Q: The target is an OmpA family protein from Elioraea, possibly a single domain of it: MAEPGRDAALGGGGSPRRRTRPARSEEFAMRRILLAMVLAAATAAEPASAQPACAGVVPGDPGYRQFSVFFAVGSAALTGEARATIRRAASEIKAQFKTQVCLIGRASPTGAREMNERLAASRIRAVADALADQGVQRGIIGTLVQGAAFGMRRDRAENPEDRSVMIMFPR

The starting design is a 68-residue minibinder: MRYELFVMLADKDGDSFVMPKDWDEQDVIYEVDDDGELEKAEKEYKAEVQKKYPDKRILVVALPVDDQ

Here is the predicted structure of the unmutated complex.
Amino acid sequence: MAEPGRDAALGGGGSPRRRTRPARSEEFAMRRILLAMVLAAATAAEPASAQPACAGVVPGDPGYRQFSVFFAVGSAALTGEARATIRRAASEIKAQFKTQVCLIGRASPTGAREMNERLAASRIRAVADALADQGVQRGIIGTLVQGAAFGMRRDRAENPEDRSVMIMFPR
Amino acid sequence: MRYELFVMLADKDGDSFVMPKDWDEQDVIYEVDDDGELEKAEKEYKAEVQKKYPDKRILVVALPVDDQ
């Protein structure tokens, strides 16, 4: 394929008007297109754990609406049922002008802890993105992944909620 | 292949993770050619975020974004 490299310039098309053409170190540039890590003093220290929409939220609390999104074993892919549930939750969130939505996921207590935590986080992110695609503002969505050691005693017997993300918001 | 990297934070002894307060401003995208390069990108990003949250445990997750 001849040399398209000059046109497919990384970072937006080597247009001379931008003068952002990468030099000859394109191999490194392709690995380092990173935009957000500006360490300005503007990021005043916020306690990351002091947050968010999920503080004090307890599954089953009658003061909250709860929708459960289920996943297949080992998967973070959204099924048709999952998407339908997310659409219904998003519709209520928007129609009722909610300003707080909490996504709660659980890491399976069996197997590799770190891998299960990454899977739970991937599931939560998939639900968050799908809610946003349905018009829910990302800024009102908080998330919580509960670890395997937390709350696992009686739930060792296969519990469908171990493969779910709960969407919760105040009534 | 492009991946969006995002993070979740836990207290040092905590077993629960939450997204940072500014999670919707995380536009960290890496272009990588294979899984080895992806692991390297995750390690680099974790180190950067660790500077912002020195007392937190950082979970880094990569999501493919080539369908955007």

How does it sit?

A: The structures and effects described here are all computed predictions, judged at the interface, not measurements. The binder's second strand pairs with a target strand, F17 making a backbone hydrogen bond to target V145. Binder F6, M8, M19, L59 and V61 cover a target helix bearing R118, A121 and R125. Binder E4 forms a salt bridge with target R125, and binder W23 rests against target A128, R138 and I141.

Q: What happens with F to L at position 17 and E to Q at position 37?

A: The pair is predicted to be beneficial, and this mutant becomes the reference. Binder L17 keeps the backbone bond and the contact with target E117, and adds packing on target V145, perhaps because leucine fits more easily than a rigid ring. Binder Q37, in the helix, meets target G14, whereas the glutamate only grazed target R31. The pose shifts, and binder D27 gains a backbone bond to target R21. Neither substitution can take sole credit.

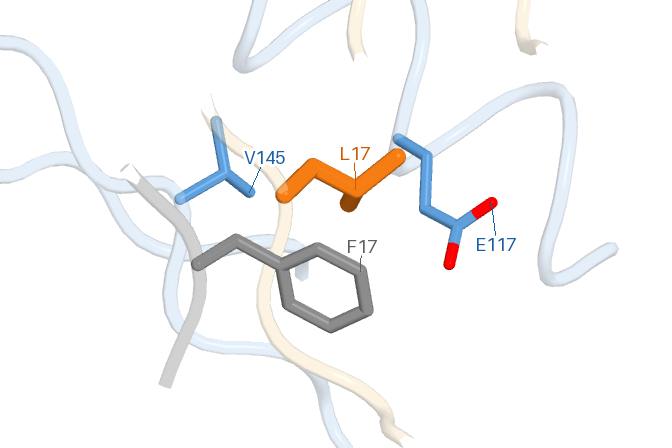
F to L at position 17 beside target E117 and V145, with the old side chain gray, the new one orange and target residues blue. The close-ups each come from a single predicted structure, whose polar contacts are dashed; the description keeps to bonds found in a majority of the models.

Q: And K to F at position 21 with K to A at position 40?

A: This is predicted to be neutral, so the reference stays. Binder K21, in a loop, lay against target Q51, which phenylalanine only brushes. Binder A40 still reaches target P16, suggesting that this helix contact needs no long side chain.

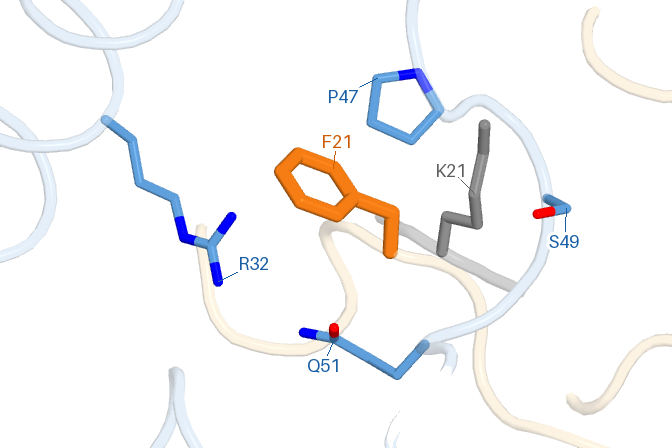
K to F at position 21, with target R32, P47, S49 and Q51.

Q: What about D to A at position 24, I to V at position 29 and E to D at position 31?

A: They are predicted to be harmless, but are not kept. Binder A24 still touches target R138, without the hydrogen bond to target G139. In the third strand, binder V29 and D31 preserve backbone bonds to target R19 and R17, which need no particular side chain. A new salt bridge from binder D31 to target R19 may offset losses elsewhere.

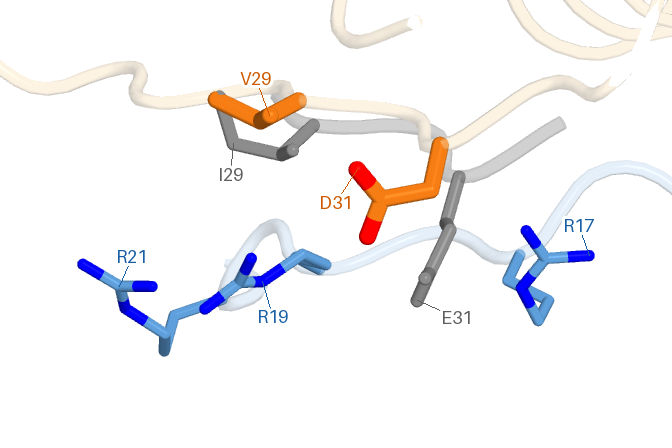
I to V at position 29 and E to D at position 31, with target R17, R19 and R21.

Q: D to F at position 27 and Y to M at position 30?

A: The mutant ranks lower. Binder D27 formed salt bridges with target R21 and R125, which phenylalanine cannot do. Binder Y30 lay against target P16 and R18, while methionine finds no steady partner. Either loss could explain the shifted pose.

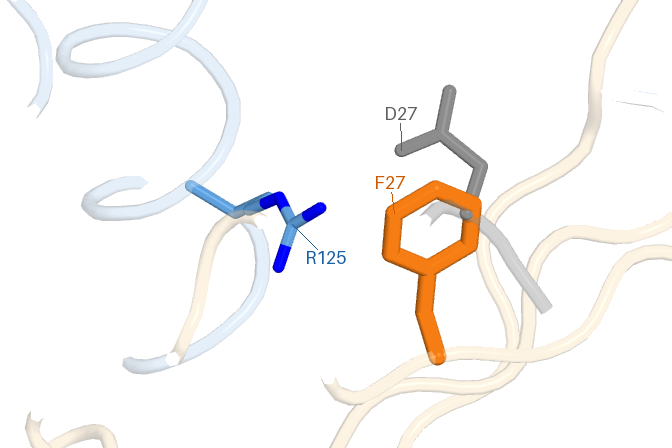
D to F at position 27 near target R125, with the old binder laid onto the new pose.

Q: How about Q to S at position 26, V to T at position 28 and Q to D at position 37?

A: The predicted effect is negative. Binder T28 hydrogen-bonds to target R18 where valine packed, but the shorter binder S26 and D37 lose target T20 and G14, respectively. The new bond apparently does not compensate.

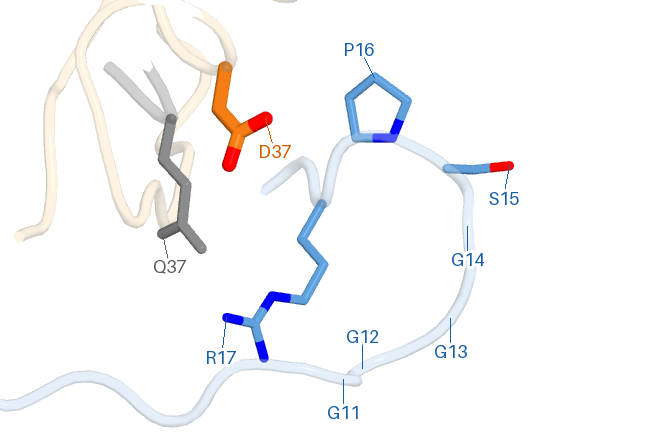
Q to D at position 37, with target G11 through R17.

Q: E to I at position 4, D to Y at position 24 and E to L at position 48?

A: The set is predicted to be neutral and is not carried forward. Binder positions 4 and 48 give up salt bridges to target R125 and R18, while binder Y24 lies against target R138 and G139 in a shifted pose. Those bridges seem dispensable, unless the new packing masks their loss.

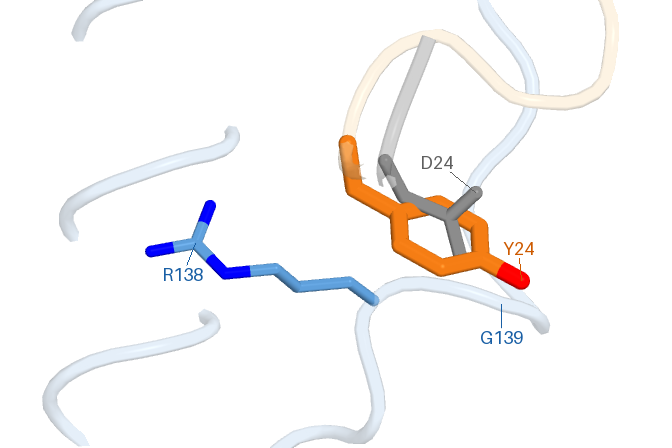
D to Y at position 24 beside target R138 and G139, with the old binder laid onto the new pose.

Q: What of Y to Q at position 30 and A to Y at position 41?

A: They are predicted to be deleterious. Binder Y30 and A41 both packed on target P16, and neither replacement holds a contact as the pose moves. Proline often sits well against an aromatic ring, but a tyrosine on the binder's helix evidently does not replace the one on its strand.

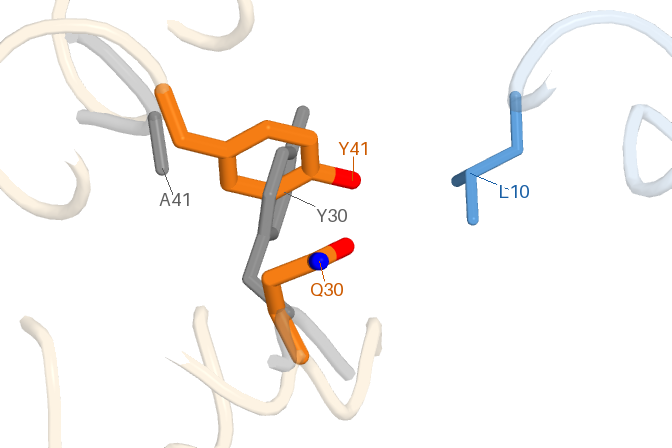
Y to Q at position 30 and A to Y at position 41, with target L10 and the old binder laid onto the new pose.

Q: K to P at position 21, Q to E at position 37 and A to E at position 41?

A: This mutant ranks far lower. Binder P21 moves from target Q51 to A50. Binder E37 leaves target G14 for a salt bridge with target R24, and binder E41 loses target P16. The arginine-rich target may draw these acids into a poorer pose, though proline could also distort the loop.

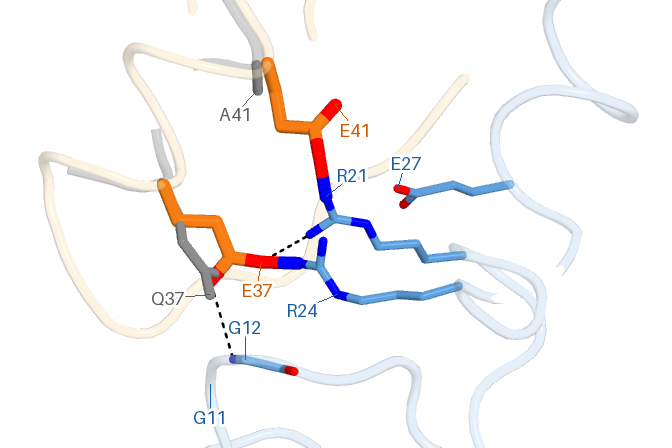
Q to E at position 37 and A to E at position 41, with target R21, R24 and E27 and the old binder laid onto the new pose.

Q: What does L to F at position 17 do with E to Q at position 48?

A: The predicted effect is strongly negative. Binder F17 keeps its backbone bond but no longer packs on target V145, and binder Q48 loses the bridge to target R18. That bridge was lost earlier without net cost, so position 17 is the likelier cause.

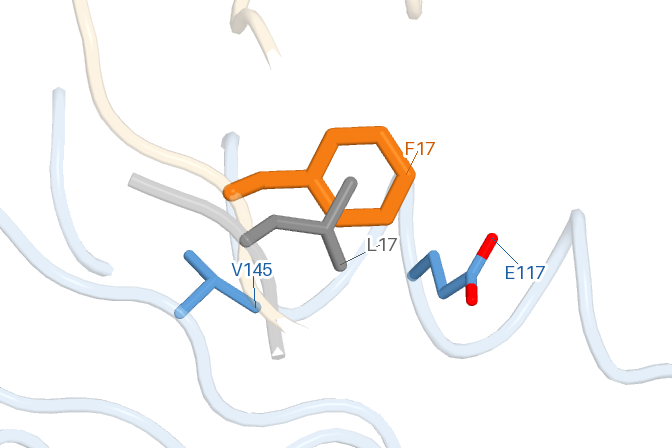
L to F at position 17, with target E117 and V145.

Q: D to M at position 15 and V to Y at position 28?

A: They are predicted to be harmful. Binder Y28 still packs on target R18. Binder M15, however, leaves target G147 and takes over L17's contacts with target E117 and V145, while L17 moves to target R125 and T143. The strand appears to slip by two residues, perhaps because a second hydrophobic side chain competes for the same site.

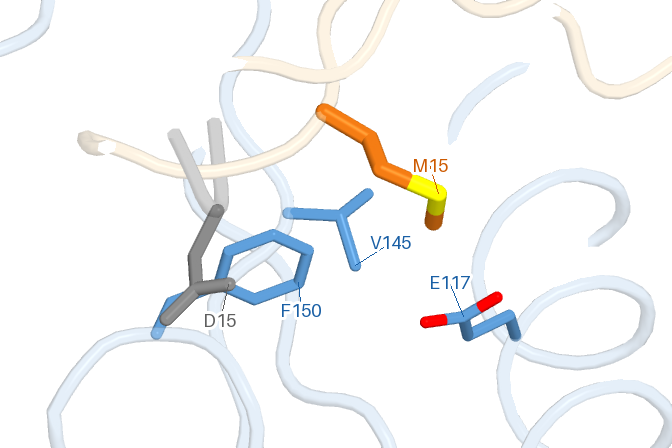
D to M at position 15 beside target E117, V145 and F150, with the old binder laid onto the new pose.

Q: E to Q at position 4, E to W at position 25 and L to D at position 59?

A: These are predicted to be highly deleterious, leaving no reliable model of the complex. In the reference, binder E4 pairs with target R125, binder E25 bonds to the backbone of target A23, and binder L59 lies across target E114, E117 and R118. An aspartate near two glutamates could be repelled, although its effect is not isolated.

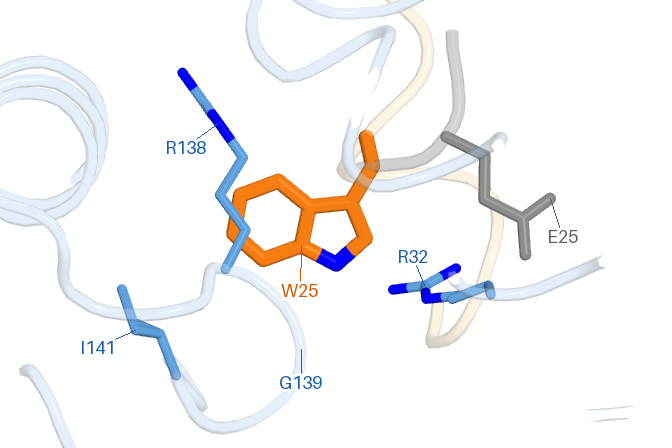
E to W at position 25 near target R32, R138, G139 and I141, with the mutant laid onto the earlier pose.

Q: L to F at position 17, D to R at position 27 and Y to M at position 30?

A: The mutant ranks much lower. Binder F17 again loses packing on target V145, and binder M30 loses target P16 and R18. Binder R27 makes no lasting contact, plausibly because it brings positive charge toward target R21 and R125.

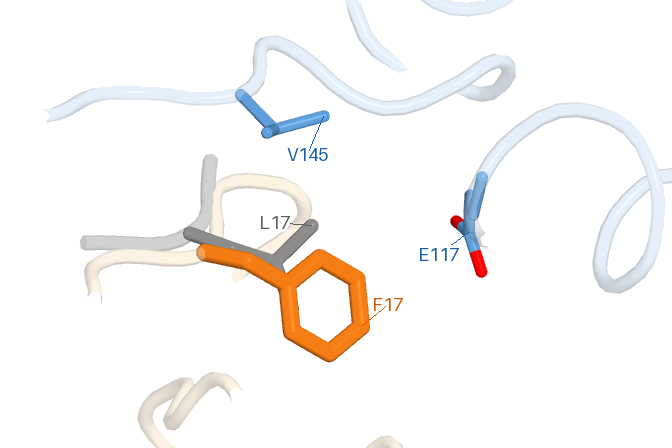
L to F at position 17, shown with target E117 and V145.

Q: K to T at position 21 and E to W at position 25?

A: The predicted effect is negative. Binder T21 leaves target Q51, and binder W25 loses the backbone bond to target A23 without finding another partner. Other mutants lose the Q51 contact harmlessly, which casts more suspicion on the bulky tryptophan.

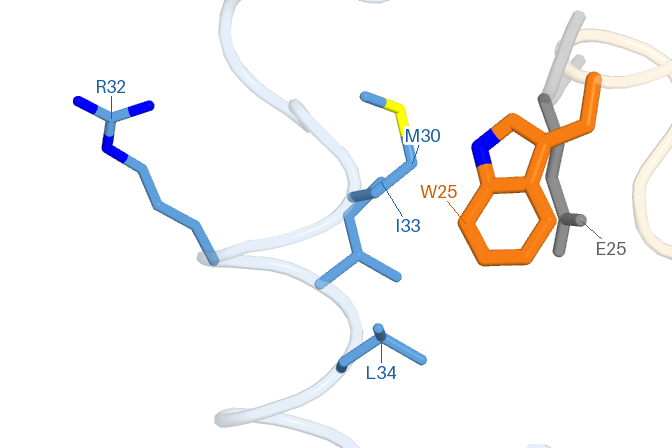
E to W at position 25, with target M30, R32, I33 and L34.

Q: M to S at position 19, W to Y at position 23 and R to S at position 57?

A: They are predicted to be very harmful, and the binder cannot be placed with confidence. In the reference, binder M19 packs on target R125 and T143, binder W23 spans target R125 to I141, and binder R57 pairs with target E117. Smaller side chains probably leave too much of this surface uncovered.

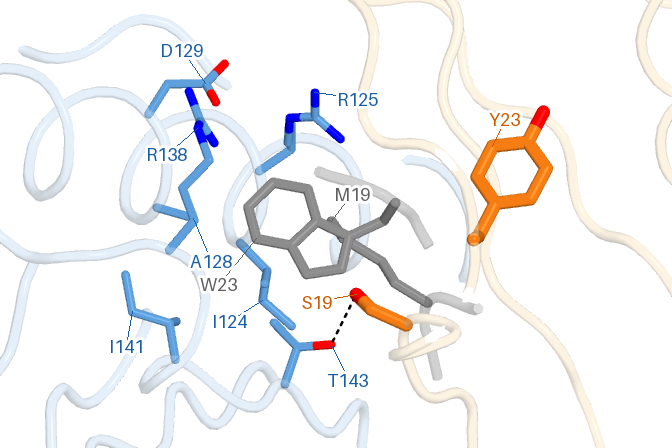
M to S at position 19 and W to Y at position 23, with target R125, A128, R138, I141 and T143.

Q: E to D at position 4, D to S at position 27 and D to N at position 33?

A: This mutant ranks lower. Binder D4 bridges both target R21 and R125, but binder S27 keeps only a hydrogen bond to R125, and binder N33 loses the salt bridge to target R17. Removing two negative charges opposite arginines is a likely cause.

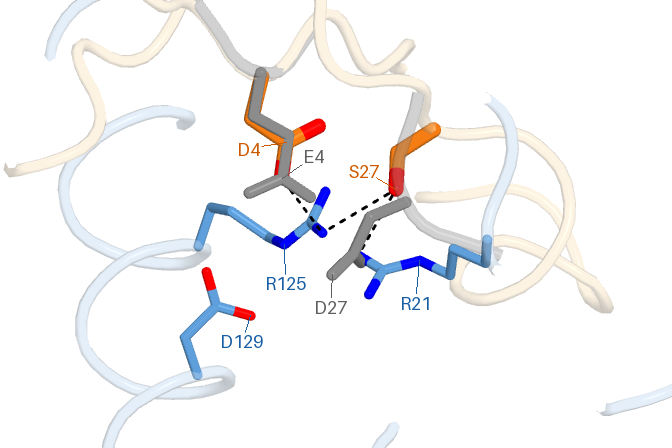
E to D at position 4 and D to S at position 27, with target R21, R125 and D129 and the old binder laid onto the new pose.

Q: E to D at position 4, K to R at position 21 and D to E at position 27?

A: These are predicted to be harmless, and the reference stands. Binder R21 trades target Q51 for a slight touch on target S49. Binder D4 still pairs with target R125, and binder E27 with target R21. Charge seems to matter more than length at position 27.

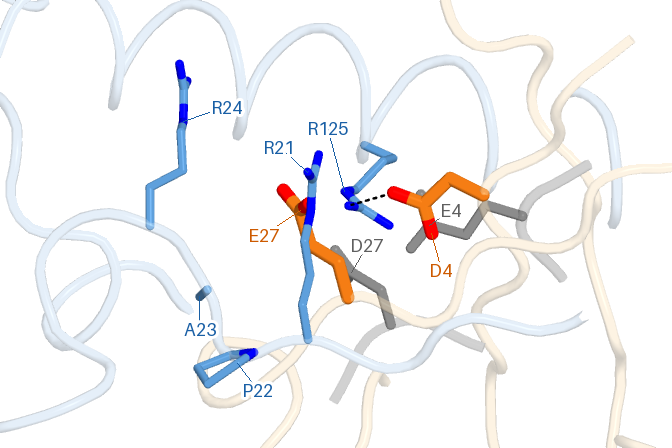
E to D at position 4 and D to E at position 27, with target R21 through R24 and R125.

Q: L to V at position 17 and M to L at position 19?

A: The mutant ranks far lower, with no dependable pose. In the reference, binder L17 and M19 both pack and hydrogen-bond along the target strand, at V145 and T143. The replacements are hydrophobic too, so reach and shape probably matter at one or both positions.

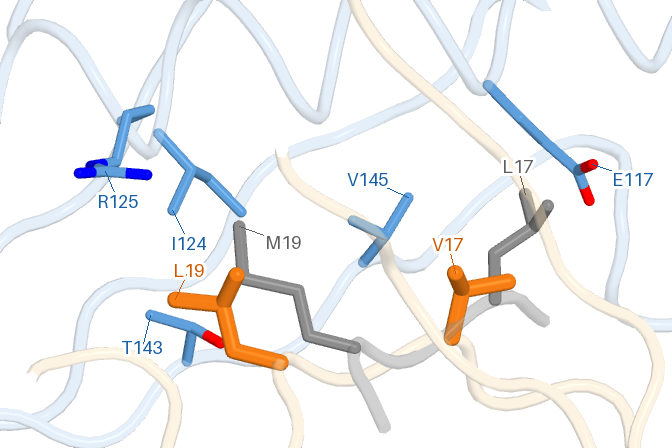
L to V at position 17 and M to L at position 19, with target E117, I124, R125, T143 and V145.

Q: M to P at position 19, W to F at position 23 and Q to E at position 37?

A: They are predicted to be deleterious. Binder P19, which has no backbone NH, loses the hydrogen bond to target T143 and the packing on target R125. The pose shifts, binder F23 loses all of tryptophan's contacts, and binder E37 leaves target G14.

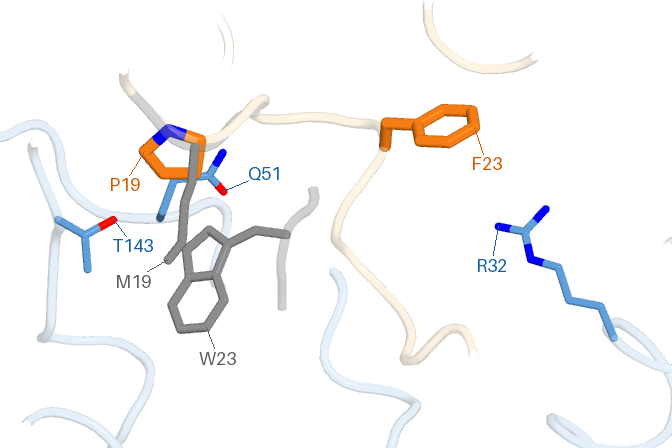
M to P at position 19 and W to F at position 23, with target R32, Q51 and T143 and the old binder laid onto the new pose.

Q: R to Y at position 2, S to N at position 16 and D to G at position 22?

A: The set is predicted to be helpful and becomes the reference. Binder Y2 removes a positive charge near target R19, likely easing repulsion. Binder N16 packs on target L144, which serine only skimmed. Position 22 has no steady contact before or after, so contacts cannot explain any part it plays.

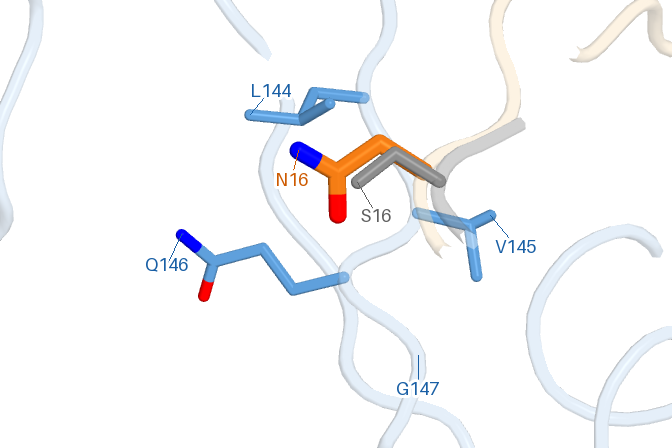
S to N at position 16, with target L144, V145, Q146 and G147.

Q: Which design is best overall?

A: That mutant, which ranks far higher than the start and has a confidently predicted interface. It carries Y2, N16, L17, G22 and Q37: MYYELFVMLADKDGDNLVMPKGWDEQDVIYEVDDDGQLEKAEKEYKAEVQKKYPDKRILVVALPVDDQ

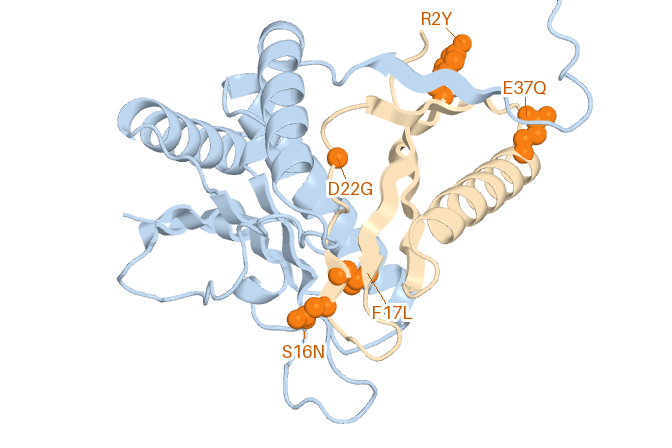
The final complex, with the target pale blue, the binder pale orange and side chains that differ from the start as orange spheres.

Q: What does this target want from a binder?

A: The predictions favor two strand pairings with hydrophobic packing alongside, though grouped substitutions leave individual roles inferred. One pairing, at target T143 to G147, favors binder L17 and M19, with W23 and L59 covering the nearby helices. The other runs along target R17 to R21 and favors an acid at binder position 27, probably another at 33, and tyrosine at 30 against target P16 and R18. Binder Q37 and a small residue at 41 suit the loop around target G14.

Binder positions 4, 24, 29, 31, 40 and 48 tolerate some change. The predictions disfavor phenylalanine at 17, smaller residues at 19 and 23, a hydrophobic residue at 15, tryptophan at 25, acids at 37, 41 or 59, and positive charge facing the target's arginines.